The target is an archaeal SCP2 domain-containing protein.

Target sequence: MSNIKQILEEKVAEFNSRIKDEPKYSGVIEGKERSICISVSNGDNYVSNLKDMQLEEFKESEDTSKDLVVTATSDVLIALINKEMSPIKAYMTGELKVKASLTDMLLLKKLF

Starting minibinder sequence: SYGDVPEEAIQAALVLFILEGMKDMKELRRFLRRAARYLAEEKGDDAEAAYSFMDRLGDAVEREEEAFDRENN

Predicted structure:
């Protein structure tokens, strides 16, 4: 629980730093707003918004109806972040779930 | 939407694109062709159908990317 929140805070900082340092990303996300949910299936749900070229700090929420929803257990999320689990394998087994529109998937592809 | 390539397949291909850190459509098409070969050789699927589907899937992903670029550039 607390480990996931700290990890999310670190990822927000990394993302916001990368956007500031690379002008190519500003053309992709300028003027866009998108909501994001990290749904920890054995714990709390965390939501954020991409707005004004910044990803907000994640906050606990019961509302998982967001533009991008990523779902996994806390153990799976930690293992993926620590590179102890293959993201493709986790996705193919259903341990990692990703829900977004095709438009939003294309936006994500441009950012990573 | 794509009538002969389901949207769910396009979404799955894009997720794999992102998670594998593939650089371009060339890498995605290479992966899809390997998947077609696996289906034909290991699962006994019709080879022409498997390669055709994966080519059409790559085409569908590329069309979505091009449409996105036009609308956002």
């Amino acid at each position: 629980m607390s480990n996931i929140k700290q990890i999310l805070e670190e990822k927000v900082a990394e993302f916001n730093s990368r956007i500031k340092d690379e002008p190519k990303y500003s053309g992709v996300i300028e003027g866009k707003e998108r909501s994001i949910c990290i749904s920890v299936s054995n714990g709390d749900n965390y939501v954020s918004n991409l707005k004004d070229m910044q990803l907000e700090e994640f906050k606990e929420s019961e509302d998982t109806s967001k533009d991008l929803v990523v779902t996994a257990t806390s153990d799976v999320l930690i293992a993926l972040i620590n590179k102890e689990m293959s993201p493709i394998k986790a996705y193919m087994t259903g341990e990692l779930k990703v829900k977004a529109s095709l438009t939003d998937m294309l936006l994500l592809k441009k950012l990573f | 939407s794509y009538g002969d390539v389901p949207e769910e397949a396009i979404q799955a291909a894009l997720v794999l694109f992102i998670l594998e850190g593939m650089k371009d459509m060339k890498e995605l098409r290479r992966f899809l062709r390997r998947a077609a070969r696996y289906l034909a050789e290991e699962k006994g699927d019709d080879a022409e159908a498997a390669y055709s589907f994966m080519d059409r899937l790559g085409d569908a992903v590329e069309r979505e990317e091009e449409a996105f670029d036009r609308e956002n550039n």

All structures and outcomes described here are model predictions, and none has been measured experimentally.

The first variant changes F to T at position 68, in the binder's third helix, and scores below the starting design. F68 lies against target residues T103, L106, L107 and K110, whereas the threonine version cannot be placed on the target with confidence. A small polar side chain probably leaves too much of this surface uncovered. F68 stays.

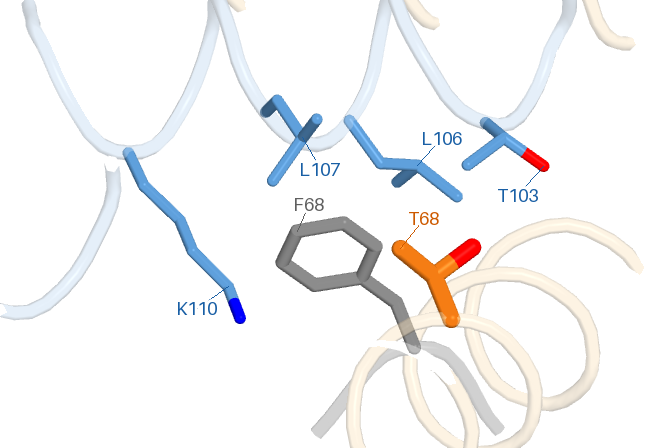
F to T at binder position 68, with the old side chain in gray, the new one in orange, and target residues T103, L106, L107 and K110 in blue. Dashes in these pictures mark polar contacts in a single prediction; the description keeps to bonds found in a majority of the models.

Changing V to L at position 15, in helix 1, is predicted to be neutral. Valine touches the target's Y91, V98 and M105; with leucine the binder shifts, and the side chain meets P87 instead. Binder residues E8 and A9 now reach Y91, while L19 and E20 lose target P87 and I88, respectively. The gains and losses seem to cancel, and valine is kept.

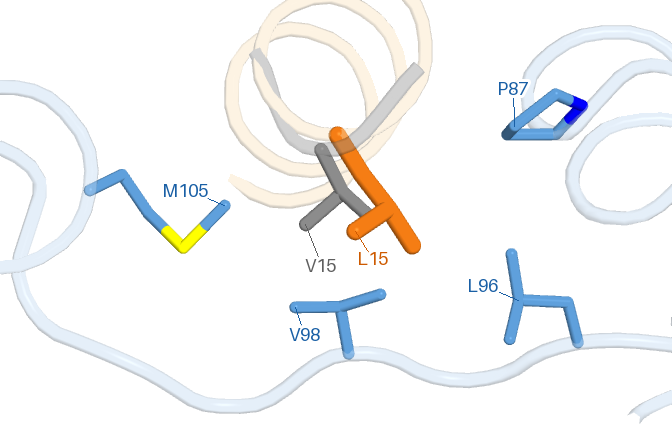
V to L at position 15, with the old binder laid onto the new pose, beside target P87, L96, V98 and M105.

The mutation of E to G at position 20, at the end of helix 1, scores far above the starting design. Glutamate presses against target I88, which glycine only grazes. Binder L16 gains target Y91 and M92, and binder L19 gains L96, although Q11 gives up its hydrogen bond to the target's A100 backbone. Removing a charged group from beside a hydrophobic residue may let the neighboring leucines settle in. This becomes the best design so far.

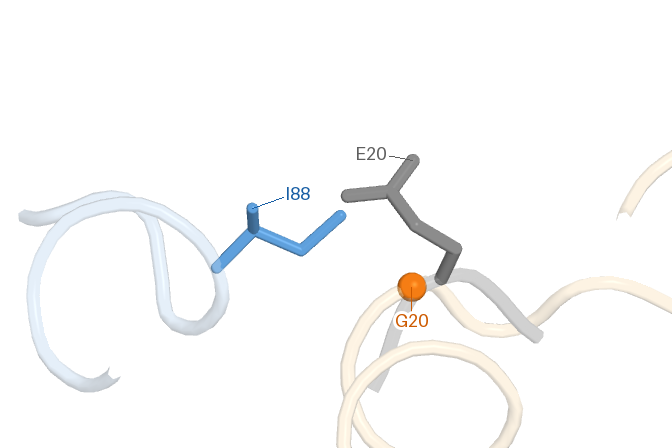
E to G at position 20, next to target I88.

With N to S at position 72, near the end of helix 3, the score is essentially unchanged. Asparagine forms a hydrogen bond to target K32, and serine makes no lasting contact. That bond appears to be worth little, as is common for polar groups that water can satisfy equally well. The design keeps N72.

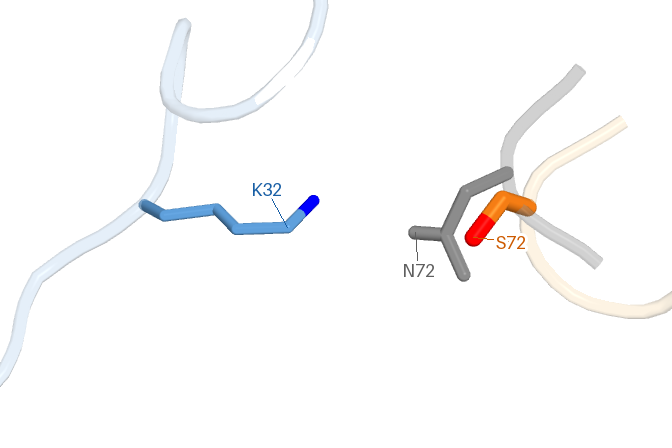
N to S at position 72, shown with target K32.

A variant with L to W at position 14, in helix 1, is far inferior by the score to the best design so far. Leucine fits among the target's L102, M105 and L106, and with tryptophan no reliable complex emerges. The indole ring is probably too bulky for a space that suits leucine, so L14 remains.

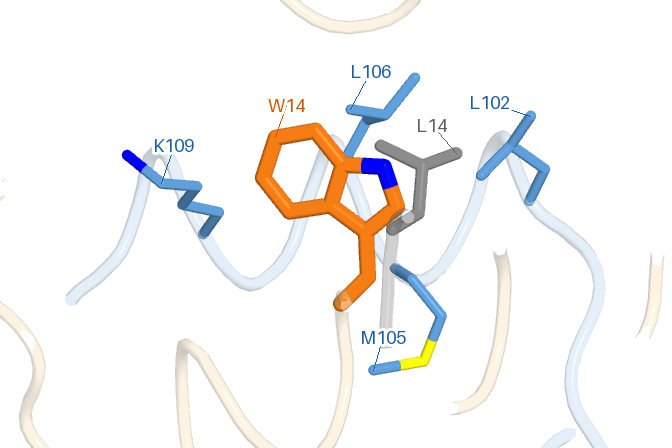
L to W at position 14, among target L102, M105, L106 and K109.

Two mutations together, M to L at position 22 in the loop after helix 1 and E to V at position 65 in helix 3, are predicted to be deleterious. Residue 22 keeps its backbone hydrogen bond to target K109. E65, which formed a salt bridge with K109 at the start, by now only brushes target L106 and K110, while valine rests against L106. These contacts do not explain the decline, and neither mutation can be singled out. Both are dropped.

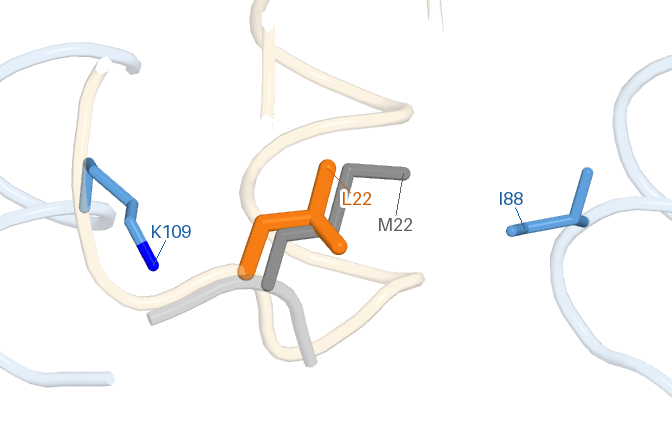
M to L at position 22, with target I88 and K109.

On its own, M to E at position 22 scores far below the best design so far. Methionine's one steady contact is the backbone hydrogen bond to target K109, which glutamate could in principle also make, yet the variant's placement becomes uncertain. The side chain therefore seems to matter, perhaps because a charge is poorly tolerated near target I88 or because methionine supports the loop. M22 is retained.

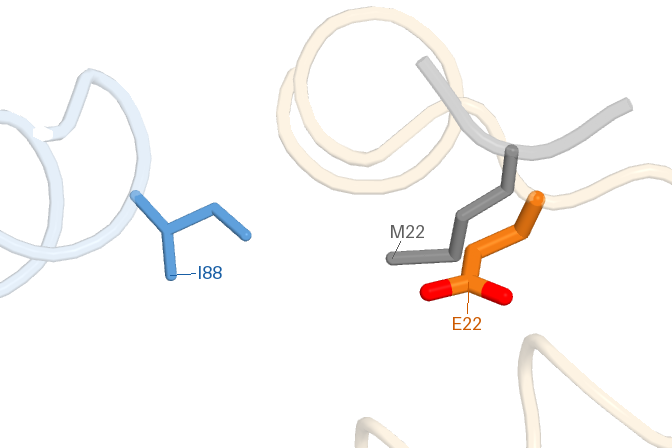
M to E at position 22, shown with target I88.

Changing E to M at position 65 is predicted to be beneficial. Where glutamate skims target L106 and K110, methionine packs against L106, and the adjacent binder residue E64 now reaches that leucine too. A flexible nonpolar chain plausibly covers it better than a carboxylate does. Valine also touched L106 in its paired variant, so that contact alone is no guarantee of a gain. M65 joins G20 in the best design so far.

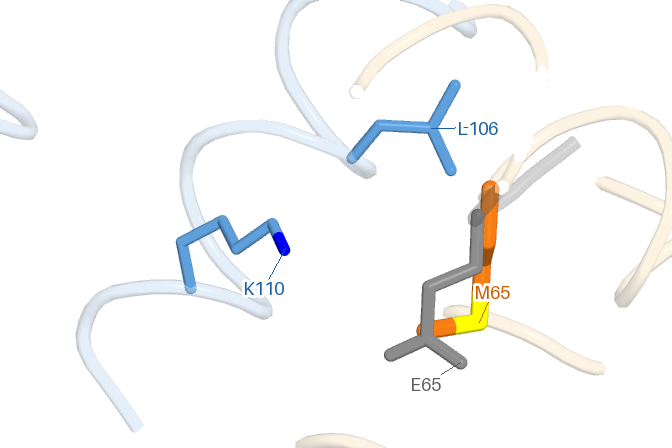
E to M at position 65, beside target L106 and K110.

Combining Q to F at position 11, in helix 1, with F to L at position 68 gives a variant that is far inferior by the score. Beforehand, Q11 lightly touches target A100, S101 and L102, and F68 spans target T103, L106, L107 and K110. Afterward there is no dependable binding mode. A ring might crowd the target backbone at the first site, or leucine might cover too little at the second, but the effects cannot be separated. Neither is kept.

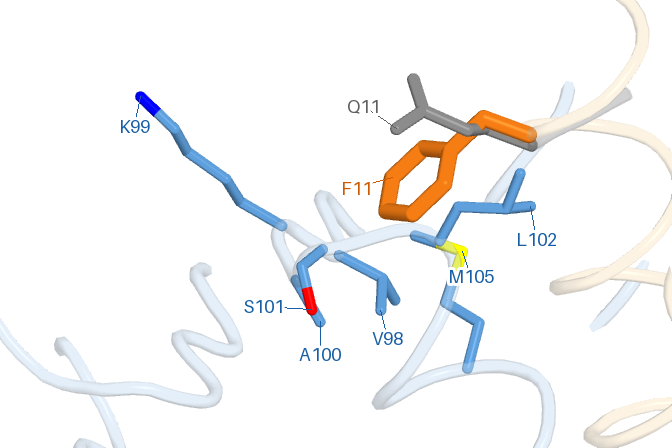
Q to F at position 11, with the variant laid onto the earlier design's pose, near target V98, K99, A100, S101, L102 and M105.

The pairing of A to V at position 12, in helix 1, with M to W at position 65 is predicted to be strongly deleterious. Residue 12 makes only glancing contact with target Y91 in either form. Tryptophan keeps methionine's contact with target L106 and adds K109 and K110, so the contacts offer no clear cause for the drop. Touching more of the target need not mean fitting it better. A12 and M65 stay.

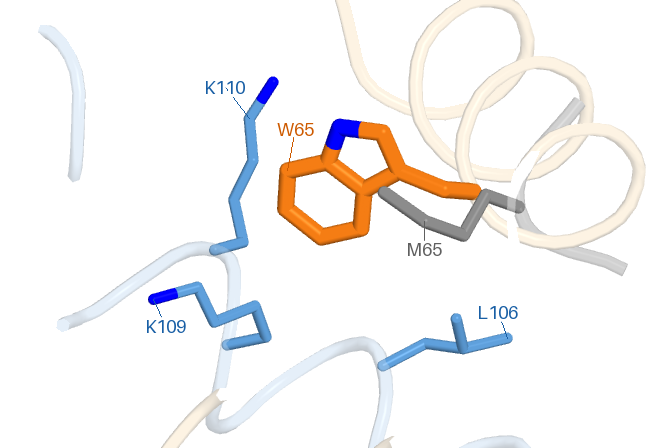
M to W at position 65, with target L106, K109 and K110.

With L to D at position 19 in helix 1 and D to E at position 69 in helix 3, the variant scores far below the best design so far. L19 sits among target P87, Y91 and L96, and D69 forms a salt bridge with target K110; the mutated binder has no trustworthy position on the target. Putting a carboxylate into a hydrophobic site is the likelier problem, since the other mutation preserves charge, though neither is tested alone. Both are discarded.

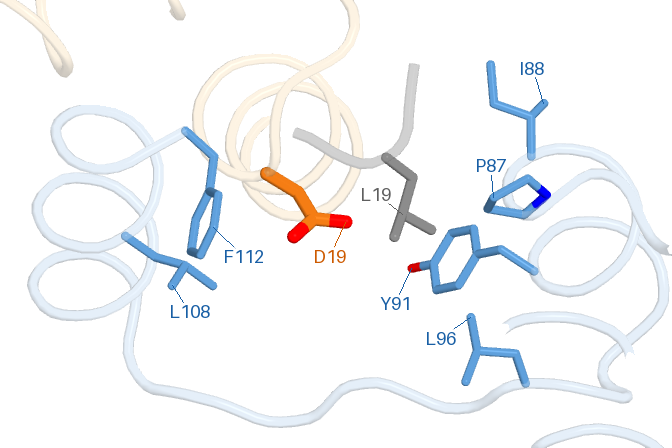
L to D at position 19, with the variant laid onto the earlier design's pose, among target P87, I88, Y91, L96, L108 and F112.

A variant carrying D to M at position 45, in a binder loop, and F to Y at position 68 is superior by the score. Residue 45 has no persistent target contact before or after. Tyrosine still lies on target L106, L107 and K110, though no longer on T103. It preserves the aromatic ring that threonine and leucine lack, but the contacts do not account for the gain, which could come from either mutation. Both are carried forward.

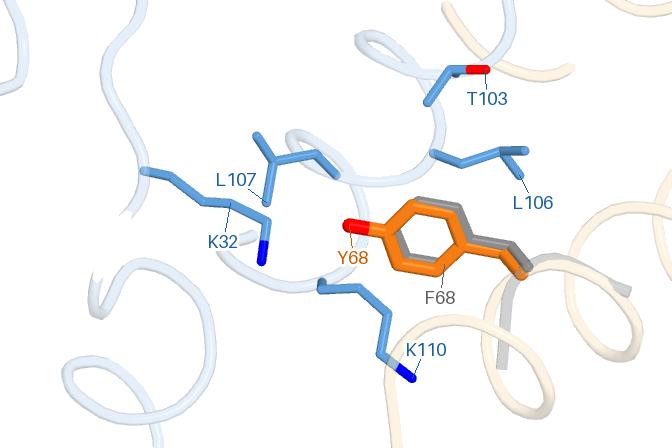
F to Y at position 68, with target K32, T103, L106, L107 and K110.

The mutation of Q to K at position 11 scores above the best design so far. At this stage glutamine rests only on target M105. Lysine lies along S101, L102 and M105 and donates a hydrogen bond to the target's A100 backbone, while binder L14 gains target K109. Lysine probably suits the site because its methylene groups cover nonpolar surface as its amino group reaches a backbone carbonyl. K11 is adopted.

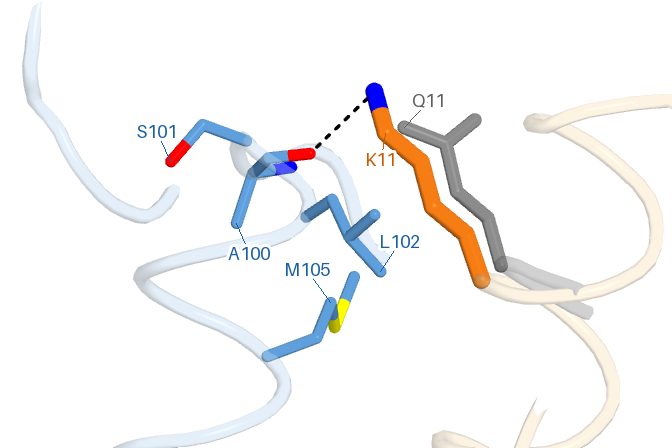
Q to K at position 11, beside target A100, S101, L102 and M105.

Together, K to L at position 11 and L to W at position 19 are far inferior by the score. L11 keeps target L102 and M105 but loses S101 and the hydrogen bond to A100. W19 keeps target P87 and L96 but loses Y91. Elsewhere, binder E7, L14 and F31 part from target L102, K109 and I88, respectively. This suggests a general loosening of the fit, to which either mutation could contribute. K11 and L19 remain.

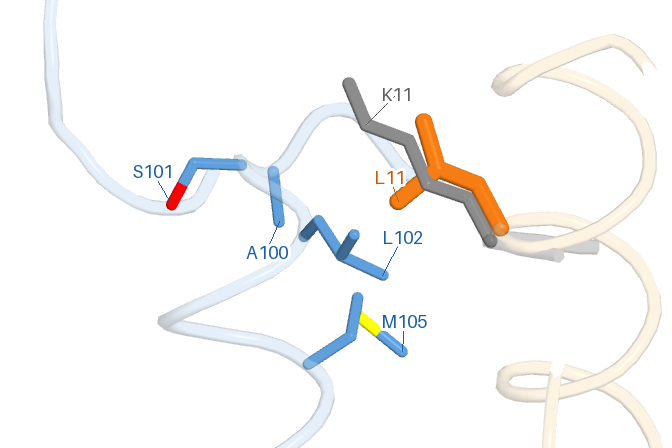
K to L at position 11, with target A100, S101, L102 and M105.

Changing E to Q at position 64, in helix 3, scores about level with the best design so far. Both side chains lie against target L102 and L106, which suggests that shape matters more here than charge. Binder Y2 picks up L102, while binder L14 and L19 lose target K109 and L96, respectively. The mutation is not taken up.

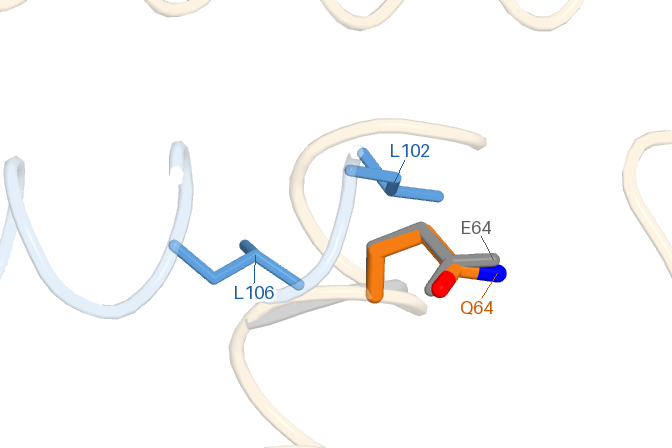
E to Q at position 64, next to target L102 and L106.

The mutation of F to A at position 17, in helix 1, is predicted to be neutral. Alanine touches target K109 just as phenylalanine does, so the part of the side chain nearest the backbone may be all this contact needs. The design keeps F17.

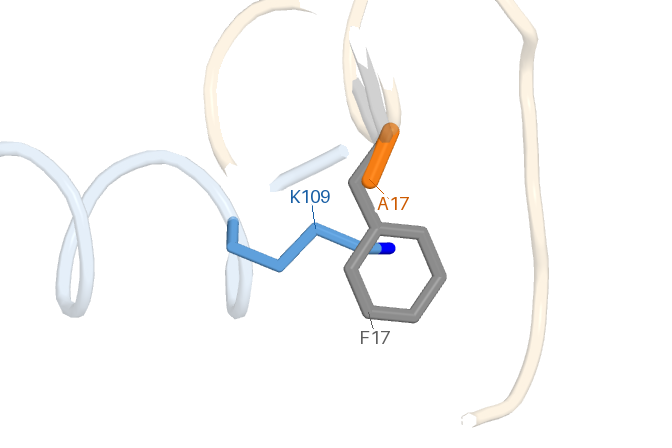
F to A at position 17, beside target K109.

The best design overall carries Q to K at position 11, E to G at position 20, D to M at position 45, E to M at position 65 and F to Y at position 68. It scores far above the start, and its interface is predicted with confidence.

Final sequence: SYGDVPEEAIKAALVLFILGGMKDMKELRRFLRRAARYLAEEKGMDAEAAYSFMDRLGDAVEREMEAYDRENN

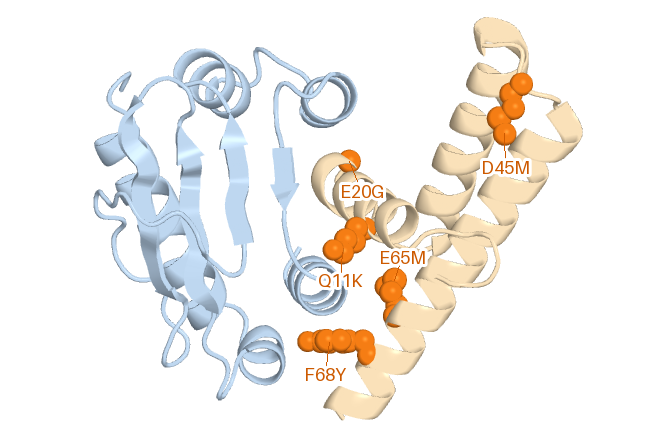
The whole final complex, with the target in pale blue, the binder in pale orange and the side chains that differ from the start as orange spheres.

Against this target, the predictions favor a first helix that presents medium-sized aliphatic side chains. Binder V15, L16 and L19 cover the hydrophobic surface around target Y91, including P87, I88, M92, L96 and V98, while binder L14 and I18 cover the target's M105, L106, L108, K109 and F112. Lysine is the preferred residue at position 11, where it combines packing with a hydrogen bond to the target backbone. At position 20, beside target I88, glycine is strongly favored over glutamate.

On helix 3, the predictions favor methionine at position 65 and an aromatic ring at position 68, both against target L106. Binder D69 retains its salt bridge with target K110, although its contribution is never isolated. The ring at position 17, the charge at position 64 and the hydrogen bond from position 72 each appear dispensable.

The clearest things to avoid are tryptophan at position 14, glutamate at position 20 or 22, and threonine at position 68. Paired mutations also argue, less directly, against aspartate or tryptophan at position 19, purely hydrophobic residues at position 11, and valine or tryptophan at position 65. Overall, the modelled interface prefers nonpolar side chains sized to their sites, with acidic groups kept away from the target's patch around I88 and Y91.